# Nanobody design against a YkgJ family cysteine cluster protein

The site on this Burkholderiaceae YkgJ family cysteine cluster protein poses a problem of mixed chemistry. Its helices present leucine and methionine beside charged side chains, while neighbouring loops offer backbone groups for hydrogen bonding. A binder has to cover the nonpolar surface without stranding polar groups away from water.

Target sequence: MENAVGAIPVSIELRANASLESGKRNFAVLLQRSPWLKTLEKEALALTKENASPRSKYRKLVRLVDRVSDAISPSAACAKGCSHCCHRSVGVSAHEAELISEFTGKPIRKMERTAVPMTVAEDAPREPCPFLRNNACSIYEHRPVACRINFNISDDAFFCDPSTAPEGSRPPQMRLDALLMAYAMVFLKQPLADIRSFFSPLDSTT

Starting nanobody: DVQLVESGGGLVQPGGSLRLSCAASESIIRKYAIAWYRQGPGEQRELVAVISSSGFALYADSVKGRFTISRDNAKNMVYLLMSNLRPEDTAVYYCNRLLREPWGQGTQVTVSS

Predicted starting complex, target first:
């Protein structure tokens, strides 16, 4: 039944098990190298309690997120130039959409306000992100938090790729509850939606 | 298996108490921050409280000091203990993974004299 011309690929089931094992190992290494991550909840709480504007709190949140991301990156399959997540749901707050619009000059689509938080449940394949150009993010330094904390903590990017991964499968992901909780508290009553709800796709005319 | 089921709602007088329950699989309870939201008549859904997988909790200002979110790992439950209830706490209450869909049917809490 199978035609074996070269190396036989690892079965999907075996590959999934190897990904889980590397994820556990990489997480353990991460905590050994970066023990300060054990106090992340305290830092996130302090940020949410500051008497500061939402813009100021967001800026501080992004700095904390980037410190965490720098600690995780050596233990993750994620690499610069990877665009698999740009073909999946990207949750964006109204505040983040305003910042992206300010930076890019792109107008925000009209949207009914909805109950917060609302719409970023499905991690399903989607049209490419409006800001993906030539397999690279055109707003990299202005990415929403969702794009800064989504890490495959395993050794293998296979399960990130919607074109090759089994339907509904996910890689082992780094769970960053404290950062998500801080994000939710900063944007408590703002609309949250997929980035495509805020921005029109780039078509051939733009 | 992403299933979260709310229960424990009911009719209560002002100043009363209720405990809402959120049942989910062990994998959900142990891995994710769980949040309680509410939606009053004609209002937007709002975050009420959230508890991390490690037990760290945050509250909306409107409920601080009156509501307590907690977890029981042995029973795979997250609870919302609501004390000193007010008519403005009348809403459908939902539990879910923080910032995620889908929503369950919720559990109705009515605070009425």
């Amino acid at each position: 039944m199978e035609n074996a011309v070269g190396a036989i690929p690892v079965s999907i089931e075996l590959r999934a098990n190897a990904s889980l094992e590397s994820g556990k190992r990489n997480f353990a290494v991460l905590l050994q190298r970066s023990p300060w991550l054990k106090t992340l909840e305290k830092e996130a709480l302090a940020l949410t309690k500051e008497n500061a504007s939402p813009r100021s709190k967001y800026r501080k949140l992004v700095r904390l997120v980037d410190r965490v991301s720098d600690a995780i990156s050596p233990s993750a399959a994620c690499a610069k130039g990877c665009s698999h997540c740009c073909h999946r749901s990207v949750g964006v707050s109204a505040h983040e959409a305003e910042l992206i619009s300010e930076f890019t000059g792109k107008p925000i689509r009209k949207m009914e306000r909805t109950a917060v938080p609302m719409t970023v449940a499905e991690d399903a394949p989607r049209e490419p992100c409006p800001f993906l150009r030539n397999n690279a993010c055109s707003i990299y330094e202005h990415r929403p938090v969702a794009c800064r904390i989504n890490f495959n903590i395993s050794d293998d990017a296979f399960f990130c790729d919607p074109s090759t991964a089994p339907e509904g499968s996910r890689p082992p992901q780094m769970r960053l509850d404290a950062l998500l909780m801080a994000y939710a508290m900063v944007f408590l009553k703002q609309p949250l939606a997929d980035i495509r709800s805020f921005f029109s796709p780039l078509d051939s005319t733009t | 298996d992403v299933q979260l089921v709310e229960s424990g709602g009911g009719l209560v007088q002002p100043g009363g108490s209720l405990r809402l329950s959120c049942a989910a699989s062990e994998s959900i309870i142990r891995k994710y921050a769980i949040a309680w939201y509410r939606q009053g008549p004609g209002e937007q859904r709002e975050l009420v409280a959230v508890i991390s997988s490690s037990g760290f909790a945050l509250y909306a200002d409107s409920v601080k000091g009156r509501f307590t979110i907690s977890r029981d790992n042995a029973k795979n439950m997250v609870y919302l203990l609501m004390s000193n209830l007010r008519p403005e706490d009348t809403a459908v209450y939902y539990c879910n993974r923080l910032l995620r869909e889908p929503w369950g049917q919720g559990t109705q809490v009515t605070v009425s004299s």

Residues are numbered sequentially along each chain, not by an antibody scheme. All structures, and all gains, losses and ties in binding, are computed rather than measured.

At the start, binder A33, V50, S52, F56, L58 and L98 surround target M181. Binder S52 and S54 hydrogen-bond to target E41, and CDR3 reaches the target loop around T119. Each design is made from, and compared with, the incumbent, meaning the best design so far.

1. Against the target, the S53→G form is predicted to perform on a par with the incumbent. In CDR2, S53 hydrogen-bonds to target D177, whereas glycine makes no lasting contact, so that bond seems to contribute little. The starting design stays.

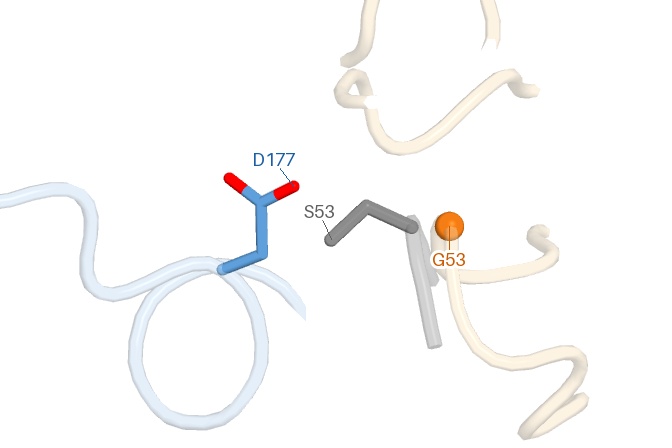
S53→G near target D177, with the old side chain gray, the new one orange and target residues blue. In every panel, a dashed line is a polar contact in that particular model; some don't hold up in repeat predictions, and the text doesn't count them.

2. Predicted binding after S54→F and F56→W in CDR2, with L99→P in CDR3, is far worse than the incumbent's. Beforehand, S54 bonds to target E41, F56 covers target L45 and M181, and L99 meets target Y183 and L192. The variant cannot be placed reliably. Added bulk or proline's backbone constraint could be responsible, but no single replacement can be blamed.

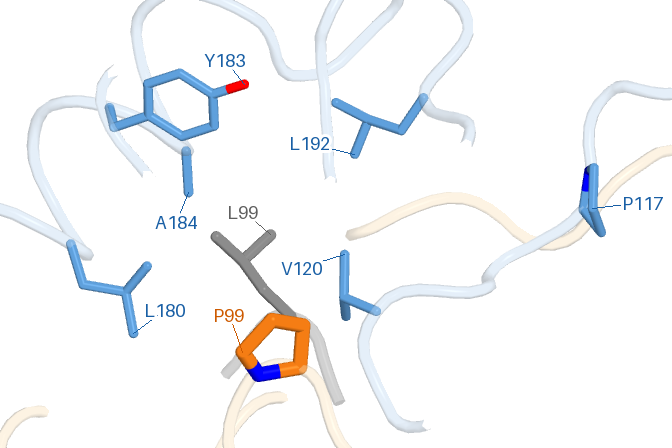
L99→P with target L180, Y183, A184 and L192.

3. Modelled binding under R97→P is improved. Neither residue at this CDR3 position keeps contact with the target. Elsewhere, binder L47 gains target M185, and binder K31 leaves the like-charged target R175. Proline may act indirectly by shaping the loop, and it is carried forward.

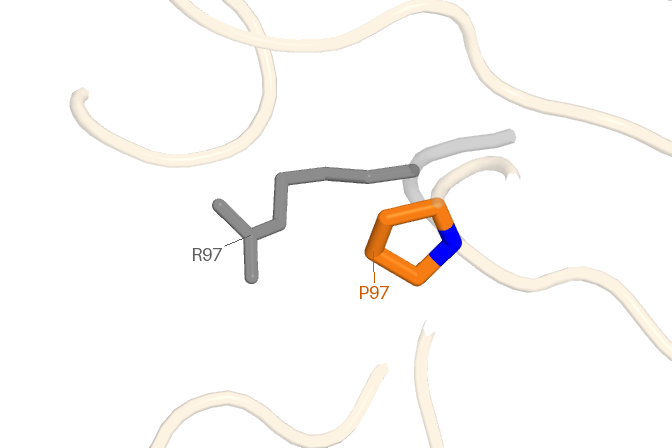
R97→P, with no target residue close enough to draw.

4. According to the structural model, L99→Y greatly decreases binding. Leucine rests against target L192, while tyrosine instead meets target M118, V120 and L180. The binder shifts, and its E46, L47 and L58 lose target K189, M185 and L45, respectively. In this setting, accommodating the larger ring appears to cost contacts elsewhere.

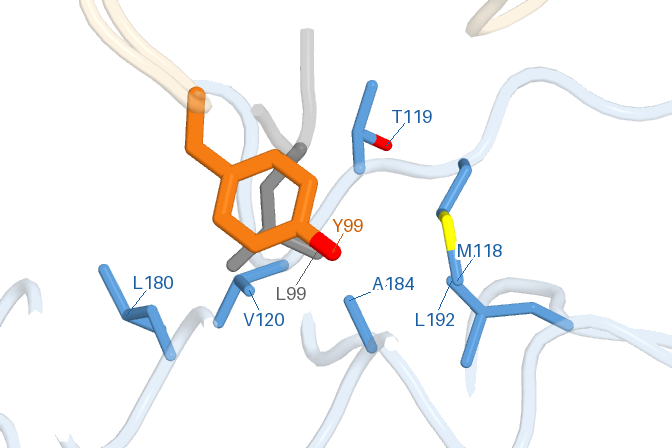
L99→Y with target M118, V120, L180 and L192.

5. The A33→P form is predicted to perform better than the incumbent. In CDR1, alanine touches target M181; proline keeps that contact and also lies against target D177. Its ring plausibly fills a little more space while stiffening the backbone. The incumbent now carries P33 and P97.

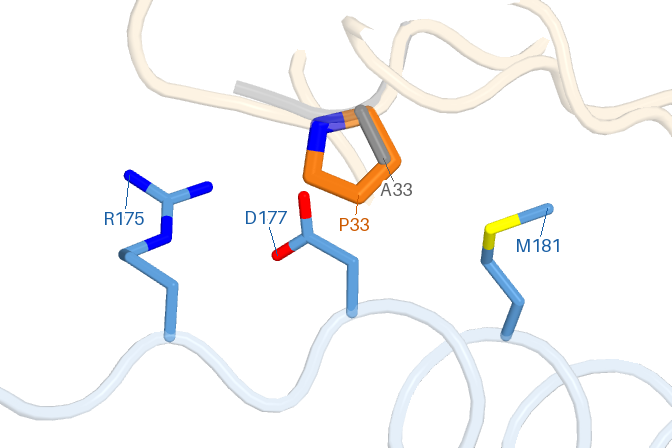
A33→P with target R175, D177 and M181.

6. Computed binding after F56→M is worse than that of the incumbent. Both side chains reach target E41, L45 and M181, so the contacts alone do not explain the loss. A flat, rigid ring may cover this patch better than a flexible chain.

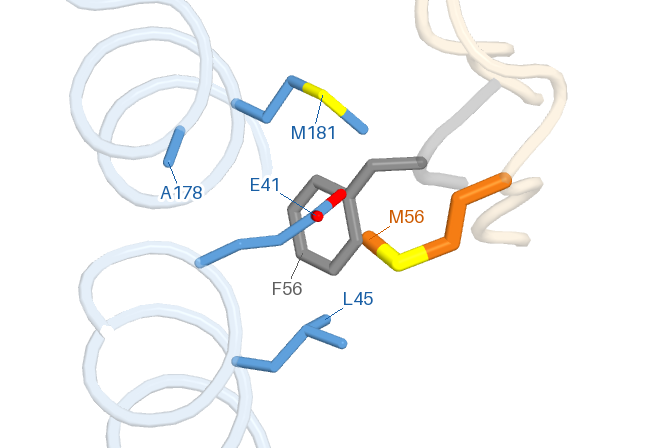
F56→M with target E41, L45, A178 and M181.

7. Under L98→N, predicted binding is severely impaired. This CDR3 leucine nestles among target L180, M181 and A184, and with asparagine no dependable arrangement emerges. An amide would probably shed water here without finding hydrogen-bond partners in return.

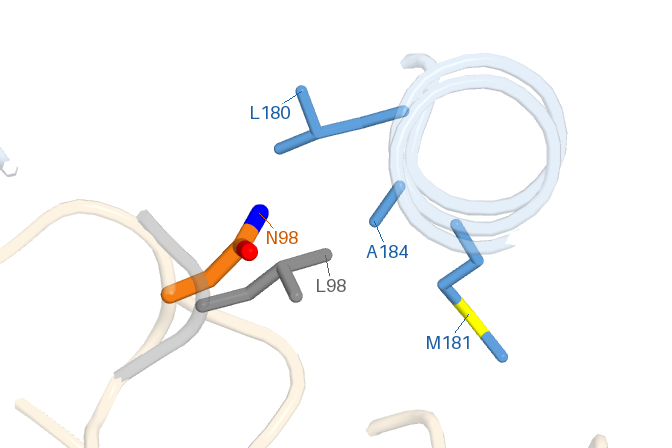
L98→N laid onto the earlier design's pose, with target L180, M181 and A184.

8. In the model, R100→L sharply decreases binding. The CDR3 arginine forms a salt bridge with target E122, while leucine finds no stable partner. Binder L47 also loses its backbone hydrogen bond with target L188, and binder F56 leaves target M181. Removing the charge pair may loosen the wider interface.

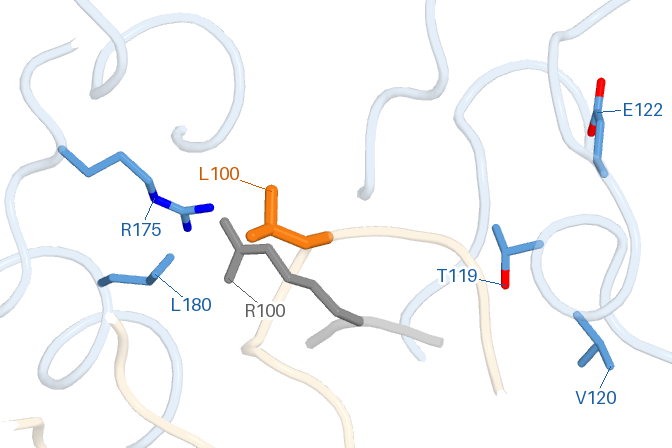
R100→L with target T119, V120, E122 and R175.

9. The E101→H form is expected to perform far worse than the incumbent. Both CDR3 residues touch target T119, but only glutamate makes a backbone hydrogen bond there. Binder L47 also loses target A184. The side chain may help align the backbone with this target loop.

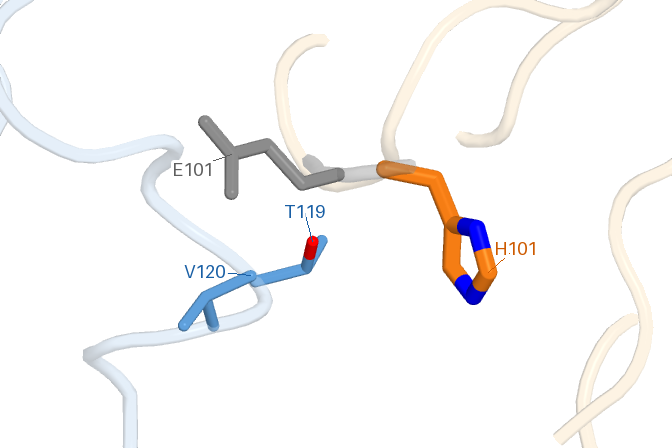
E101→H with target T119 and V120.

10. Binding after L98→Q is predicted to be far worse than the incumbent's. Leucine's fit against target L180, M181 and A184 gives way to a complex whose geometry is uncertain. Glutamine is longer than asparagine yet also fares badly, which suggests that polarity is the problem.

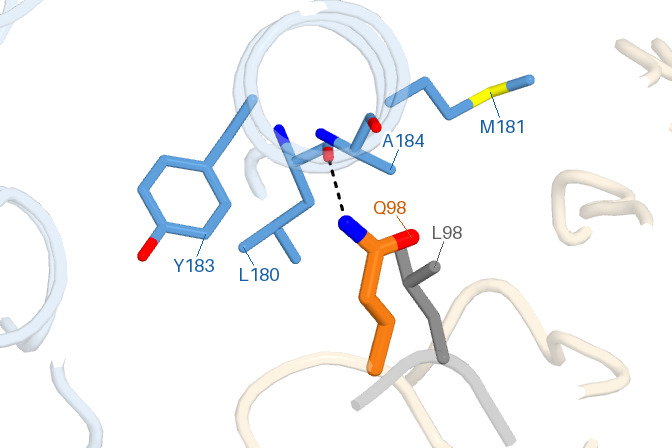
L98→Q with target L180, M181, Y183 and A184.

11. Under P33→S, F56→M and L58→F together, modelled binding is heavily impaired. All the original residues touch target M181, and L58 in CDR2 also meets target L45 and M185. The variant has no trustworthy placement. F56→M is unfavorable alone, but the effects of the other replacements cannot be separated.

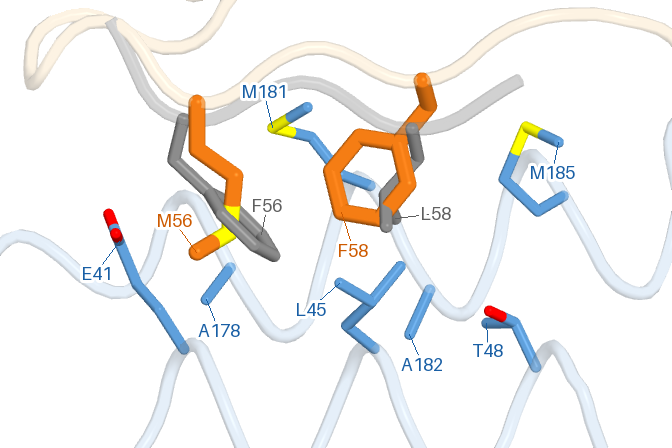
L58→F and F56→M with target E41, L45, M181 and M185.

12. According to the model, K31→I strongly decreases binding. In CDR1, K31 makes a backbone hydrogen bond to target R175; isoleucine only grazes target R175 and D177. The binder moves, and its S54 loses the bond to target E41. A branched, nonpolar residue may suit this charged edge poorly.

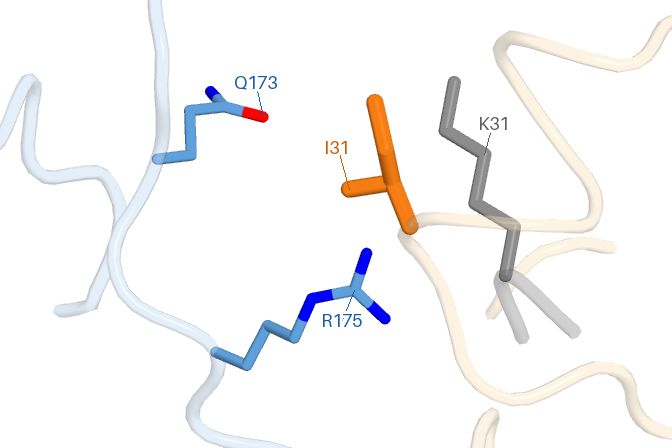
K31→I with target Q173 and R175.

13. The L58→N form performs far worse than the incumbent in the prediction. Asparagine keeps target L45 and M185 and hydrogen-bonds to target T48, but gives up target M181. Binder S53 gains a bond to target D177, while binder E46 loses target K189 and binder L47 loses both target A184 and its backbone bond with target L188. The new hydrogen bonds apparently cannot repay these losses.

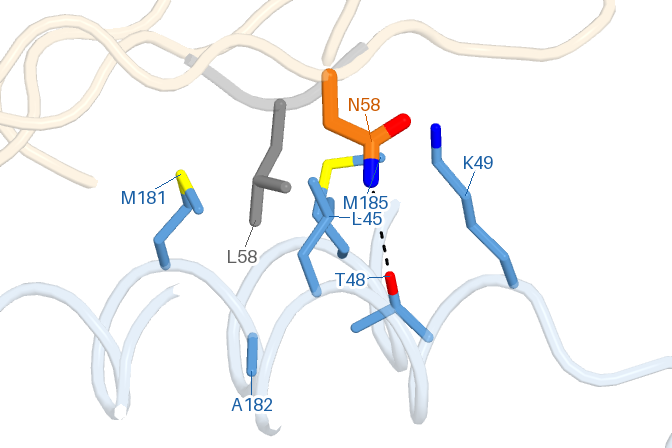
L58→N with target L45, T48, M181 and M185.

14. Computed binding after S52→T falls far below the incumbent's. Either CDR2 residue touches target M181, but with threonine, binder P33 loses that methionine, binder L47 loses target M185, and binder S54 no longer bonds to target E41. Even an extra methyl group seems to crowd this position.

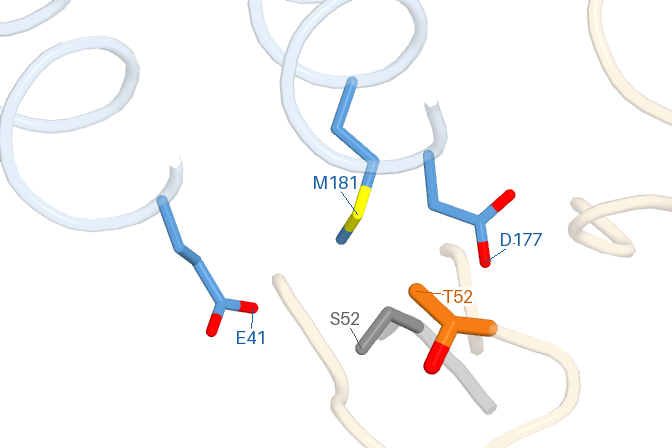
S52→T with target E41, D177 and M181.

15. Under S52→I, predicted binding is greatly impaired. Isoleucine adds target D177 to serine's contact with target M181. However, binder P33 moves from target M181 to L180, binder F56 loses target E41, and binder L47 loses its backbone bond with target L188. As with threonine, a branched side chain probably displaces its neighbours.

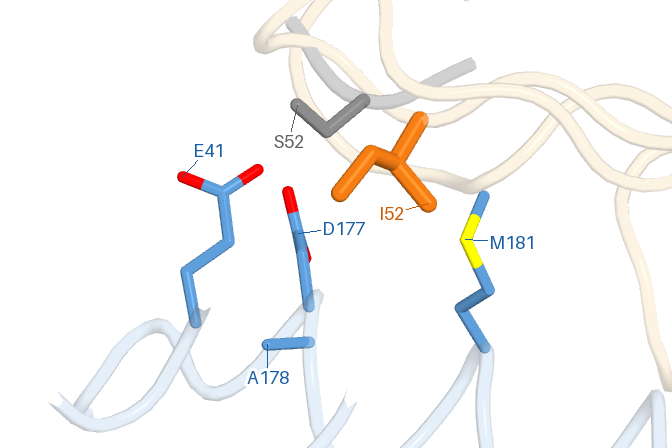
S52→I with target E41, D177, A178 and M181.

16. The model indicates that L98→F greatly decreases binding. The ring keeps target L180 and A184 but trades target M181 for Y183, and the binder shifts. Binder Y32, P33 and Y37 gain target Q173, L180 and L192, respectively, while binder E46, L47 and S54 lose target K189, M185 and E41. Shape appears to matter here as well as nonpolar character.

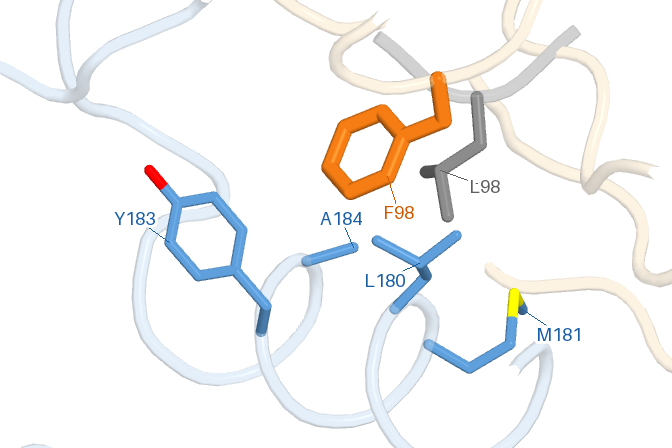
L98→F with target L180, M181, Y183 and A184.

17. The form combining I51→V and S53→R in CDR2 with L99→Y in CDR3 is predicted to perform better than the incumbent. Position 51 only brushes target M181 either way. Where S53 skims target D177, arginine forms a salt bridge and a backbone hydrogen bond with it, though it also lies against the like-charged target R175. Y99 keeps target L192 and exchanges target L180 and Y183 for P191. Binder V50 gains target M185, and binder S52 gains target D177. The salt bridge is a plausible contributor, but its effect is not isolated. All three replacements are kept.

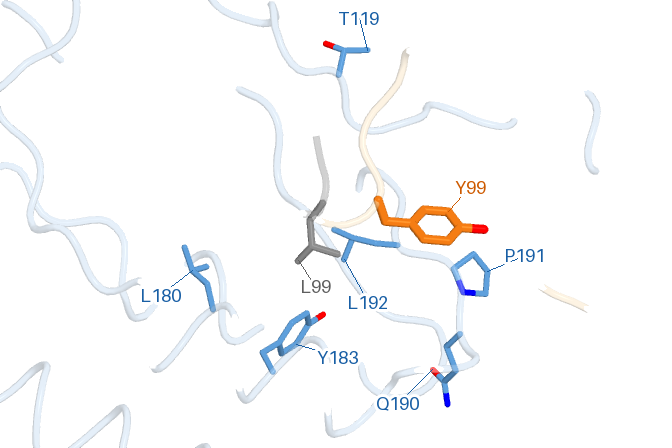
L99→Y with target L180, Y183, P191 and L192.

Design 17 is the best overall, carrying A33→P, I51→V, S53→R, R97→P and L99→Y. Its predicted binding is far better than that of the start, and its interface is modelled with confidence.

Final sequence: DVQLVESGGGLVQPGGSLRLSCAASESIIRKYPIAWYRQGPGEQRELVAVVSRSGFALYADSVKGRFTISRDNAKNMVYLLMSNLRPEDTAVYYCNPLYREPWGQGTQVTVSS

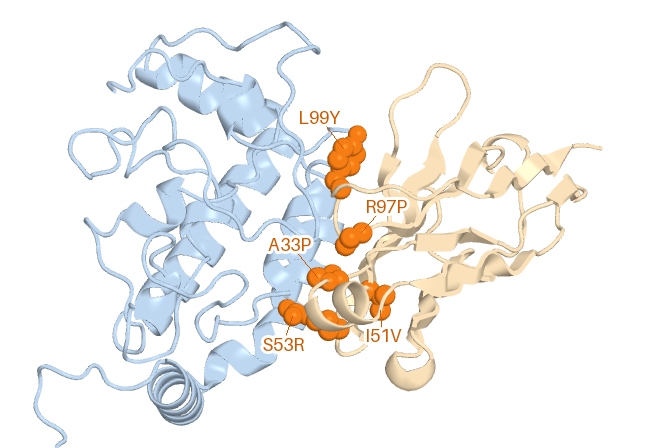
The final complex, with the target pale blue, the binder pale orange and side chains that differ from the start as orange spheres.

The predictions favor a closely fitted, mostly nonpolar surface over target L180, M181 and M185. On the binder, that means proline at 33, a small serine at 52, phenylalanine at 56 and leucines at 58 and 98, supported by V50. Binder framework residues E46 and L47 extend the interface to target L188 and K189, and many unfavorable designs disturb their contacts.

Around this core, the predictions favor keeping binder K31, R100 and E101, with P97 in CDR3. In the final model, R100 lies against target M118 and T119 rather than pairing with target E122, and E101 bonds backbone to backbone with target M118 and V120. Binder R53 facing target D177 and binder Y99 facing target P191 and L192 are supported only as a set with V51, since Y99 alone fares far worse in an earlier background.

The predictions argue against amides at binder positions 58 and 98, an aromatic ring at 98, branched bulk at 52, methionine at 56, histidine at 101, and aliphatic replacements at 31 and 100. They favor new contacts that leave the fit around target M181 and the framework contacts intact.